A glutamate beside a patch of leucines marks the binding site on this target, an LTXXQ motif family protein from Flavobacterium. The binder is a nanobody, and residues are numbered sequentially along each chain, without an antibody numbering scheme.

Target sequence: MKNIIFAGLACLAFSTTMSAQQLDDSMSDERKEILMQETLKSDMILLSEYVDFDGTQEENLKSFLQLRMELLNDSTISKEEKAALKKGLGKKFLSLLNEGQIEKLKTNQELFEKFTK

Starting nanobody: QVQLQESGGGLVQAGGSLRLSCAASGNIDNLRSMGWYRQAPGKEREFVAGIYLTLPIDADSVKGRFTISRDNAKNTVYLQMNSLKPEDTAVYYCAAREKGAKSRYWGQGTQVTVSS

Modelled complex:
Amino acid sequence: MKNIIFAGLACLAFSTTMSAQQLDDSMSDERKEILMQETLKSDMILLSEYVDFDGTQEENLKSFLQLRMELLNDSTISKEEKAALKKGLGKKFLSLLNEGQIEKLKTNQELFEKFTK
Amino acid sequence: QVQLQESGGGLVQAGGSLRLSCAASGNIDNLRSMGWYRQAPGKEREFVAGIYLTLPIDADSVKGRFTISRDNAKNTVYLQMNSLKPEDTAVYYCAAREKGAKSRYWGQGTQVTVSS
């Protein structure tokens, strides 16, 4: 029992650190989807360390992060369009949080800027 | 398999307004985005505004003056163009793209001319 619990915790920590990989066009669609889902899980875990969100807010954030990843990794969208997308996505991200949650998130500036810039 | 029909272009005085419409028909269930590009004489076609899945976006050059919206029941996107400037004179093209597609469907273009 004890050894299984420790192995599970180590696996979760390791998975969290590996989820930051960048998608690229040479990957198969299946591989891209797997990396997108792993990134979604990692981002939700990181956000949850700073923000306590309810079940509805959690589902809204998951849906937003999926949308964000699909649009930012779409190689058919031009550089100018992606710049406009980043601004719109940042505003949408903030609209999903209350003021207190935003202030807590700002204590990790790198994470805050990942979703707002 | 997707047809785009544009309307609403014309001649308008600087400071005036126009509303462009683009209706999509045909096999539209897989459309990922719809939006507007423009091409002024001697320039490259440039992005103006679009709705990507559920997210509206616009180019910095038109921010605060142009508003994109969508009527899902009519499969139509609108570009409300306010505070028009002579620099906005161009042919405006509706564009749409399906999931996974690298190319866009294009409308025929509608001329917008802003006189000073």
């Amino acid at each position: 029992m004890k050894n299984i619990i420790f192995a599970g915790l180590a696996c979760l920590a390791f998975s969290t650190t590996m989820s930051a990989q960048q998608l690229d066009d040479s990957m198969s669609d299946e591989r891209k989807e797997i990396l997108m889902q792993e990134t979604l899980k990692s981002d939700m875990i990181l956000l949850s360390e700073y923000v306590d969100f309810d079940g509805t807010q959690e589902e809204n954030l998951k849906s937003f992060l999926q949308l964000r990843m699909e649009l930012l990794n779409d190689s058919t969208i031009s550089k100018e369009e992606k710049a406009a997308l980043k601004k719109g996505l940042g505003k949408k991200f903030l609209s999903l949080l209350n003021e207190g949650q935003i202030e807590k998130l700002k204590t990790n500036q790198e994470l805050f800027e990942k979703f707002t810039k | 398999q997707v047809q785009l029909q544009e309307s609403g272009g014309g001649l308008v005085q600087a400071g005036g307004s126009l509303r462009l419409s683009c209706a999509a028909s045909g096999n539209i269930d897989n459309l990922r985005s719809m939006g507007w590009y423009r091409q002024a004489p001697g320039k490259e076609r440039e992005f103006v505004a679009g709705i990507y899945l559920t997210l509206p976006i616009d180019a910095d050059s038109v921010k605060g003056r142009f508003t994109i919206s969508r009527d899902n029941a009519k499969n139509t996107v609108y570009l409300q163009m306010n505070s028009l400037k002579p620099e906005d004179t161009a042919v405006y093209y509706c564009a749409a793209r399906e999931k996974g597609a690298k190319s866009r469907y294009w409308g025929q273009g509608t001329q917008v001319t802003v006189s000073s």

The glutamate, target E81, initially accepts hydrogen bonds from binder Y37 and Y52 and forms a salt bridge with binder R104. The nanobody's CDR2 loop covers target L67, L71, L85 and L89, all in helices, while CDR3 reaches the target loop bearing T76.

All structures and effects here are computed, and none is confirmed by experiment. Each candidate is built from and compared with the reference, the best design so far.

## Candidate 1: CDR3

A101→L/K102→A is predicted to weaken binding. Both original residues only graze target T76. The candidate cannot be placed reliably on the target, so its contacts offer no explanation.

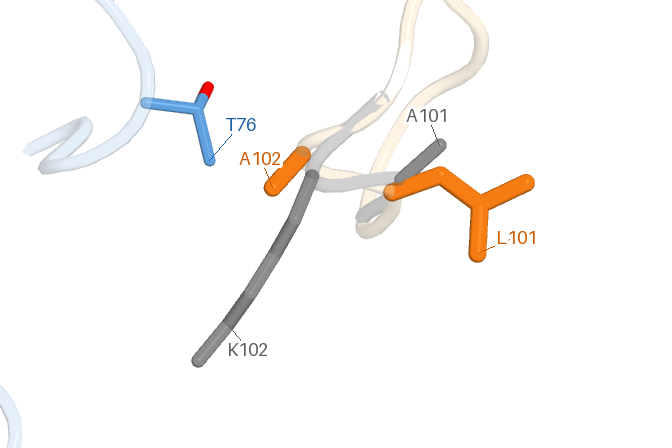
A101→L/K102→A overlaid on the reference pose near target T76, with old side chains gray, new ones orange and target residues blue. Only one of the repeated predictions is pictured each time, with dashes for its possible hydrogen bonds; the text goes by what most predictions agree on, which may be fewer bonds.

## Candidate 2: CDR1 and CDR3

R32→L/A101→Y leaves predicted binding about the same. Binder R32 gives up a salt bridge to target D74 and a hydrogen bond to the E70 backbone. The new leucine lies against target L67, and the tyrosine against L23 and D74. New packing may offset the lost polar bonds, and the starting design remains the reference.

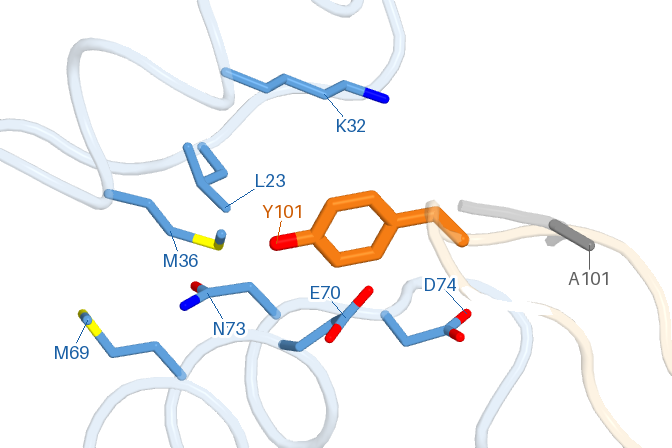
A101→Y near target L23, E70 and D74, with the old binder overlaid on the new pose.

## Candidate 3: CDR1 and CDR2

With R32→S/I57→A, the modelled interaction gets much stronger. The serine drops the arginine's bonds to target E70 and D74 and finds no steady partner. The alanine rests on target A84 and L85, as the isoleucine did. Smaller side chains may let the loops settle more comfortably, but no new contact explains the gain, and neither substitution can be credited alone. This candidate becomes the reference.

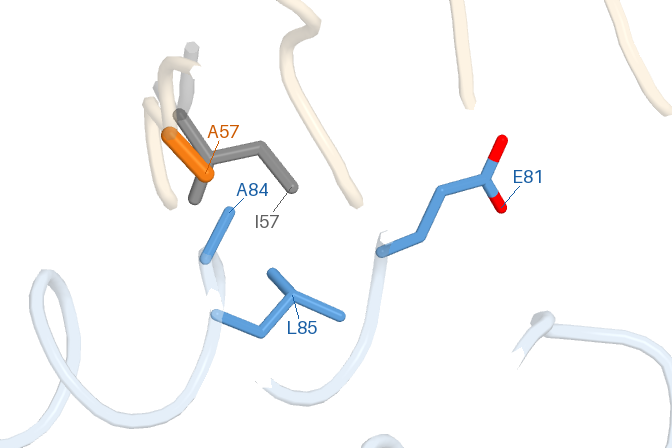
I57→A beside target E81, A84 and L85.

## Candidate 4: CDR2 and CDR3

Y52→F/A101→Y/K102→A is predicted to stabilize the complex. In the reference, binder Y52 lies against target E81 and L85; phenylalanine also reaches L71 and I77, a nonpolar setting that may suit a ring without a hydroxyl. Binder A102 settles against target T76, which Y101 only brushes. Elsewhere, binder F47 gains a backbone hydrogen bond to target E80, and binder L55 meets target K92. All three substitutions are carried forward.

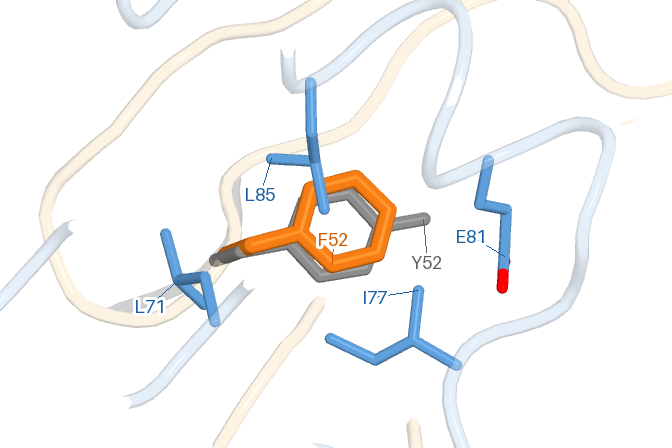
Y52→F among target L71, I77, E81 and L85.

## Candidate 5: Two acids and a tyrosine

F52→D/D58→E/R97→Y makes the modelled interface deteriorate sharply. No dependable pose emerges. The substitutions remove both the F52 ring and the arginine that bonds to target D74 and T76. Aspartate would plausibly be uncomfortable among leucines and next to the like charge of target E81.

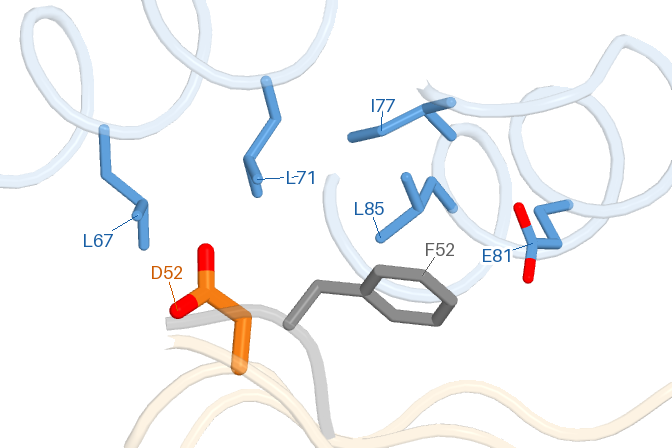
F52→D overlaid on the reference pose, near target L71, I77, E81 and L85.

## Candidate 6: Moving a ring within CDR2

F52→I/L55→F/D58→E is predicted to weaken binding greatly. Binder I52 keeps target E81 and L85 but loses L71 and I77. The ring at position 55 reaches target F64 and L67 at the expense of G88 and K92, while binder L53 loses target L67 and E70. Redistributing bulk seems to upset the loop's fit, even though both positions stay hydrophobic.

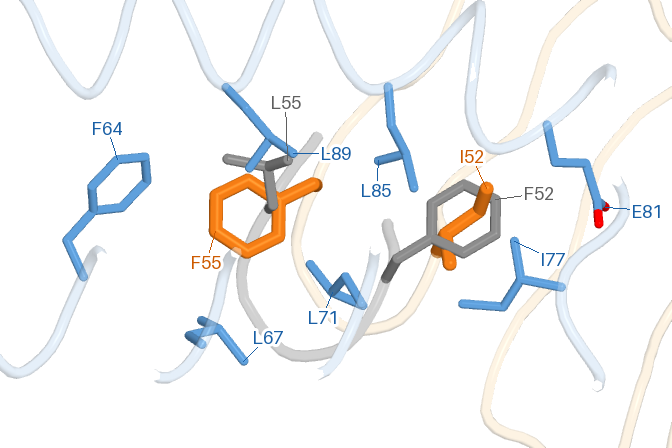
F52→I/L55→F with target F64, L67, L71, I77, E81, L85 and L89.

## Candidate 7: Histidine, valine and glutamine

The modelled interaction gets weaker with L53→H/T54→V/R104→Q. In CDR2, histidine retains target L67 and L71 but loses E70, and position 54 remains peripheral. In CDR3, glutamine gives up the salt bridge to target E81. Binder R97 takes it over, abandoning its bonds to target D74 and T76, and binder K99 loses its bridge to target E70. Any of these losses could contribute.

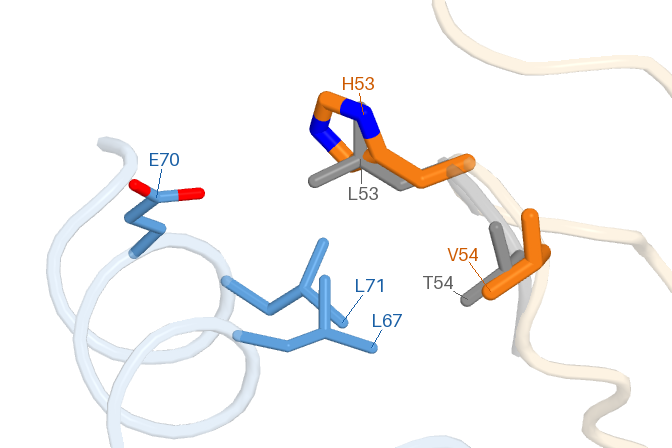
L53→H/T54→V beside target L67, E70 and L71.

## Candidate 8: Polar side chains

F52→H/G100→S/Y101→T is predicted to destabilize the complex severely. Histidine forms a hydrogen bond to target E81 and still touches L85, but lets go of L71 and I77. The CDR3 positions lose only faint contact with target T76. The new hydrogen bond apparently cannot make up for the lost nonpolar packing.

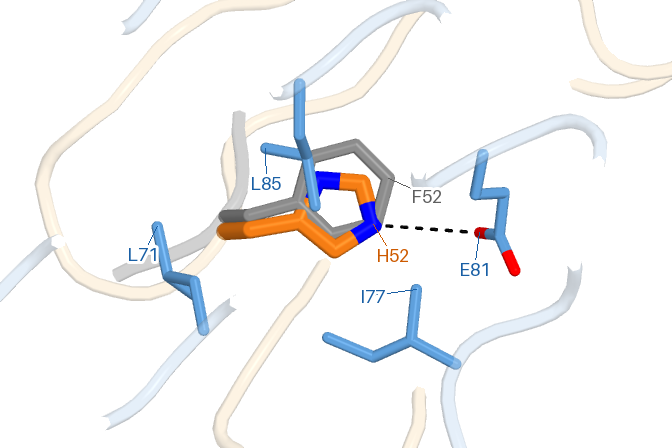
F52→H among target L71, I77, E81 and L85.

## Candidate 9: Two aspartates

D29→S/D58→E leaves the modelled interface essentially unchanged. Position 29 in CDR1 has no lasting target contact in either form, and either acid at position 58 merely skims target A84. The reference stands.

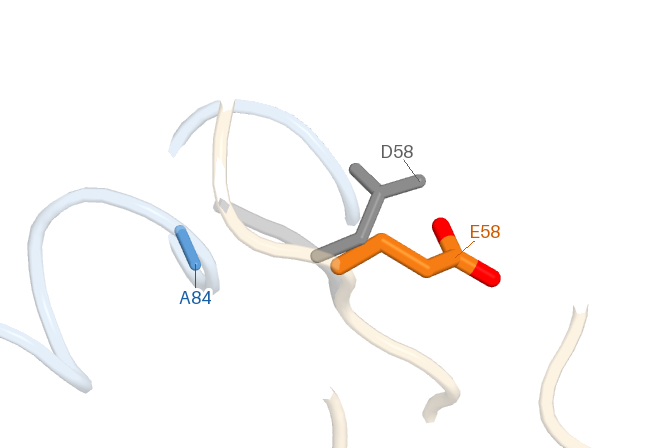
D58→E near target A84.

## Candidate 10: Tryptophan, valine and glycine

With F52→W/L55→V/R104→G, predicted binding holds roughly level. Tryptophan covers the same target residues as phenylalanine, and valine trades target K92 for L67 and L85. Glycine cannot bridge to target E81, but binder R97 again steps in, while binder F47 loses target E80. A larger ring appears tolerable in this combination, though the substitutions are not kept.

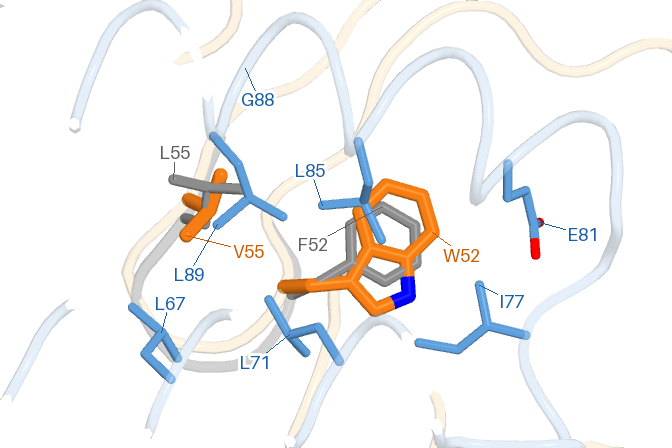
F52→W/L55→V with target L67, L71, I77, E81, L85 and L89.

## Candidate 11: Aspartate, tyrosine and serine

F52→D/L53→Y/R97→S is predicted to weaken binding drastically. As with candidate 5, no reliable pose is found. Both candidates put a charge in place of the F52 ring and remove R97's bonds to target D74 and T76, so these possible causes cannot be separated, and the role of binder Y53 is unknown.

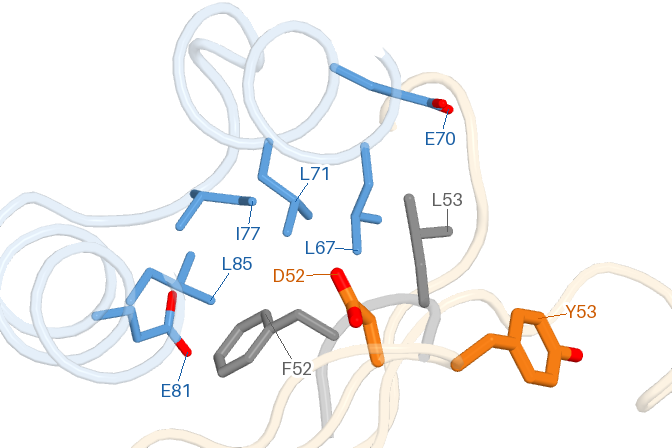
F52→D/L53→Y overlaid on the reference pose, near target L67, E70, L71, E81 and L85.

## Candidate 12: Moving a positive charge

The modelled interface improves with L53→R/L55→I/R104→L. Binder R53 keeps the packing against target L67 and L71 and adds a salt bridge to E70; arginine's long stem and charged tip suit such a border between nonpolar and acidic surface. Binder I55 retains the leucine's partners and adds target L67 and L85.

Binder L104 leaves the interface, and R97 moves its salt bridge from target D74 to E81 while bonding to the T76 backbone. The individual contributions are unresolved, and all three substitutions enter the reference.

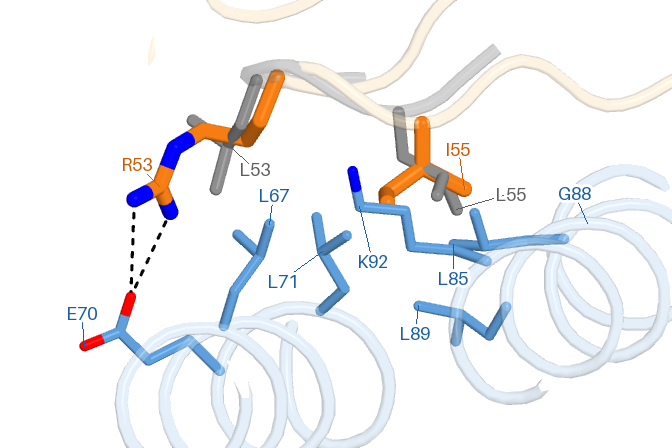
L53→R/L55→I with target L67, E70, L71, L85, G88, L89 and K92.

## Candidate 13: All three loops

I28→V/R53→I/Y101→R has little effect on predicted binding. Binder I53 loses the bridge to target E70 but stays against L67 and L71. Position 28 makes no steady contact, and position 101 still only brushes target T76. This suggests that packing at position 53 matters more than the salt bridge. The reference is retained.

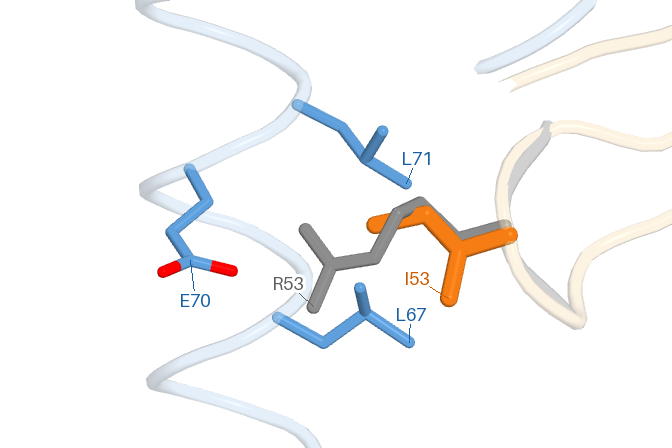
R53→I beside target L67, E70 and L71.

## Candidate 14: An isoleucine and two tyrosines

With F52→I/D58→Y/R97→Y, the modelled interaction gets far weaker. The pose is too uncertain to interpret. In the reference, binder F52 covers target I77, E81 and L85, and binder R97 links target T76 and E81. Replacing them is a likelier cause than the change at peripheral position 58.

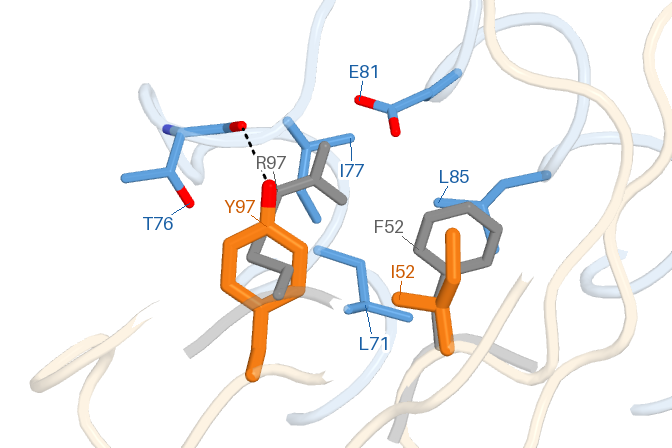
F52→I/R97→Y with target L71, T76, I77, E81 and L85.

## Candidate 15: Two leucines in CDR2

F52→L/R53→L is predicted to destabilize the complex. Binder L52 touches the same target residues as the ring did, while L53 lies against target L67, E70 and L71 without a salt bridge. Binder D60 also loses its bridge to target K87. Since candidate 13 tolerates losing the E70 bridge, a poorer fit of leucine at position 52 is a reasonable suspect.

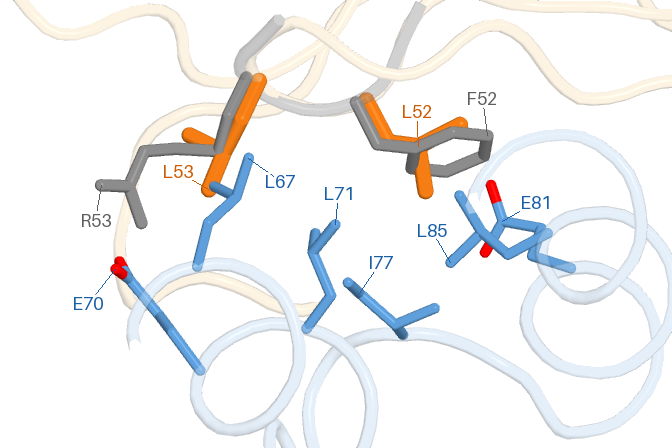
F52→L/R53→L with target L67, E70, L71, I77, E81 and L85.

## Candidate 16: Arginine and glutamate

M34→R/D58→E leaves the predicted stability of the complex much as it was. Neither residue at CDR1 position 34 engages the target, and position 58 again hardly reaches target A84. Neither substitution is adopted.

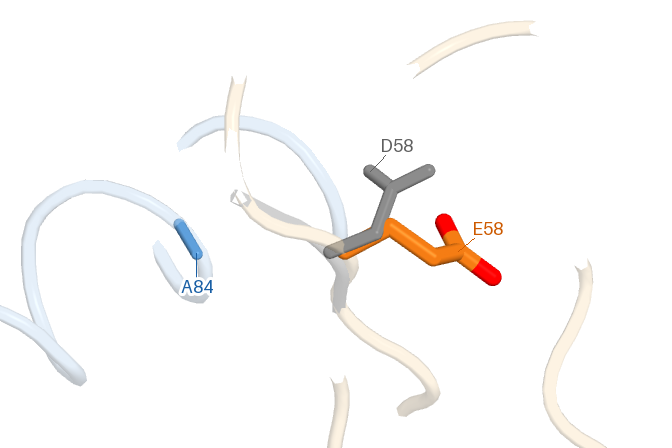
D58→E beside target A84.

## Candidate 17: A tryptophan and two amides

The modelled interface deteriorates with R53→W/G100→N/A102→Q. Despite its size, tryptophan touches only target L67, losing L71 and the E70 bridge. In CDR3, both amides make less contact with target T76 than the small residues they replace. The added bulk may fit poorly in either loop.

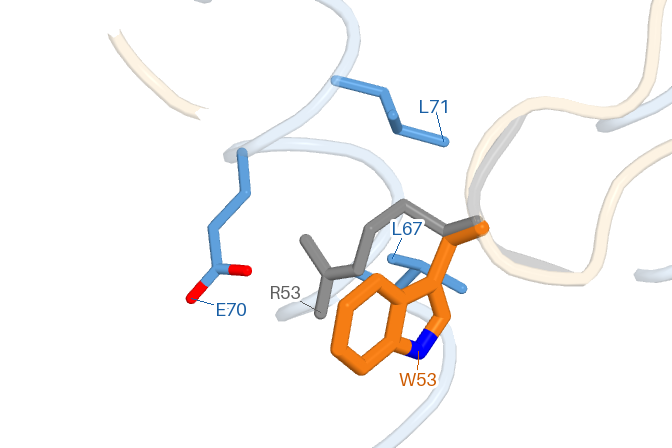
R53→W beside target L67, E70 and L71.

## Candidate 18: An isoleucine and two asparagines

R53→I/R97→N/A102→N is predicted to weaken binding. Binder I53 packs as in candidate 13, where it is tolerated, which points toward CDR3. There, the shorter, neutral N97 loses the bridge to target E81 and the bond to the T76 backbone, and binder N102 falls out of steady contact.

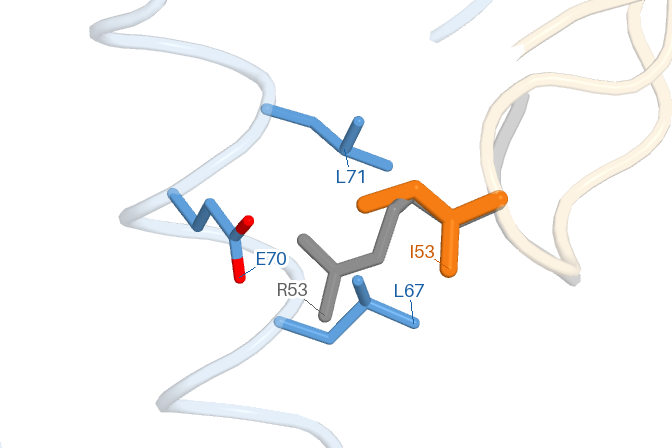
R53→I with target L67, E70 and L71.

## Candidate 19: Alanine, lysine and leucine

I55→A/R97→K/G100→L makes the modelled interaction much weaker. Alanine scarcely reaches the target leucines that isoleucine covered. Lysine keeps the positive charge but reproduces none of arginine's bonds to target T76 and E81. Binder L100 finds no partner, and binder F47 loses target E80 and A84. Both loops probably share in the loss.

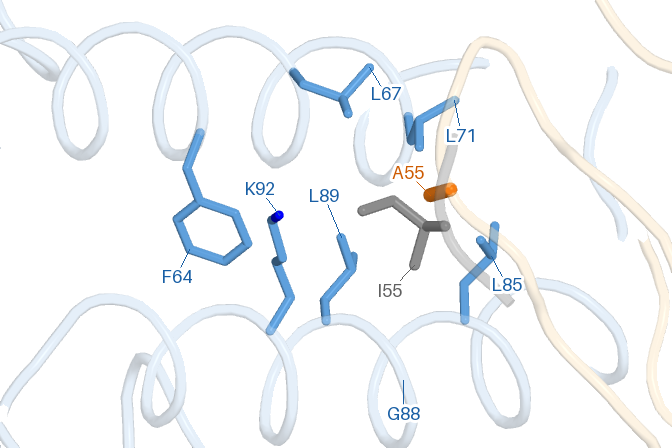
I55→A facing target L67, L71, L85, G88, L89 and K92.

## The resulting design

Candidate 12 is the best overall, with a confidently modelled interface and much stronger predicted binding than the start. It carries R32→S/Y52→F/L53→R/L55→I/I57→A/A101→Y/K102→A/R104→L.

Final nanobody: QVQLQESGGGLVQAGGSLRLSCAASGNIDNLSSMGWYRQAPGKEREFVAGIFRTIPADADSVKGRFTISRDNAKNTVYLQMNSLKPEDTAVYYCAAREKGYASLYWGQGTQVTVSS

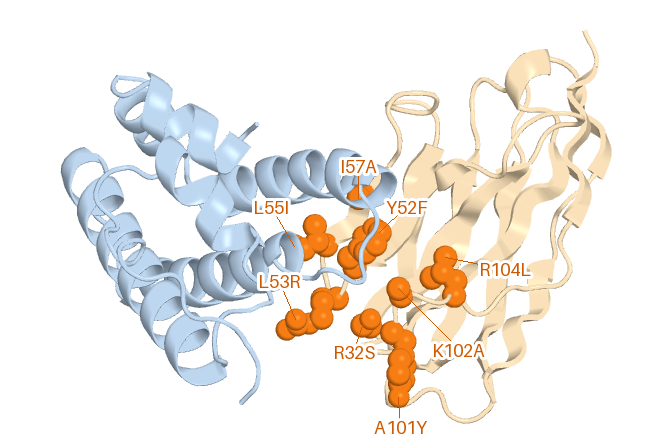
The final complex, with the target pale blue, the binder pale orange and side chains that differ from the start as orange spheres.

Because substitutions come in groups, preferences at single positions are inferences. The predictions favor a CDR2 that covers the target's nonpolar patch. Binder position 52 suits a large hydrophobic ring, phenylalanine or tryptophan, against target I77, E81 and L85. Position 55 suits a branched aliphatic residue, with isoleucine in the best design. Position 53 should cover target L67 and L71, with a bridge to E70 optional, and alanine suffices at 57.

Around this patch, the predictions favor arginine at binder position 97, linking target T76 and E81, and alanine at 102 against T76. Framework residues Y37, F47 and D60 add polar bonds to target E81, E80 and K87, respectively. The original binder arginines at 32 and 104 appear dispensable, the latter when R97 can engage E81. The predictions disfavor designs with aspartate, histidine or an aliphatic residue at 52, a ring at 53, alanine or phenylalanine at 55, an amide at 102, or any tested replacement for R97, even lysine.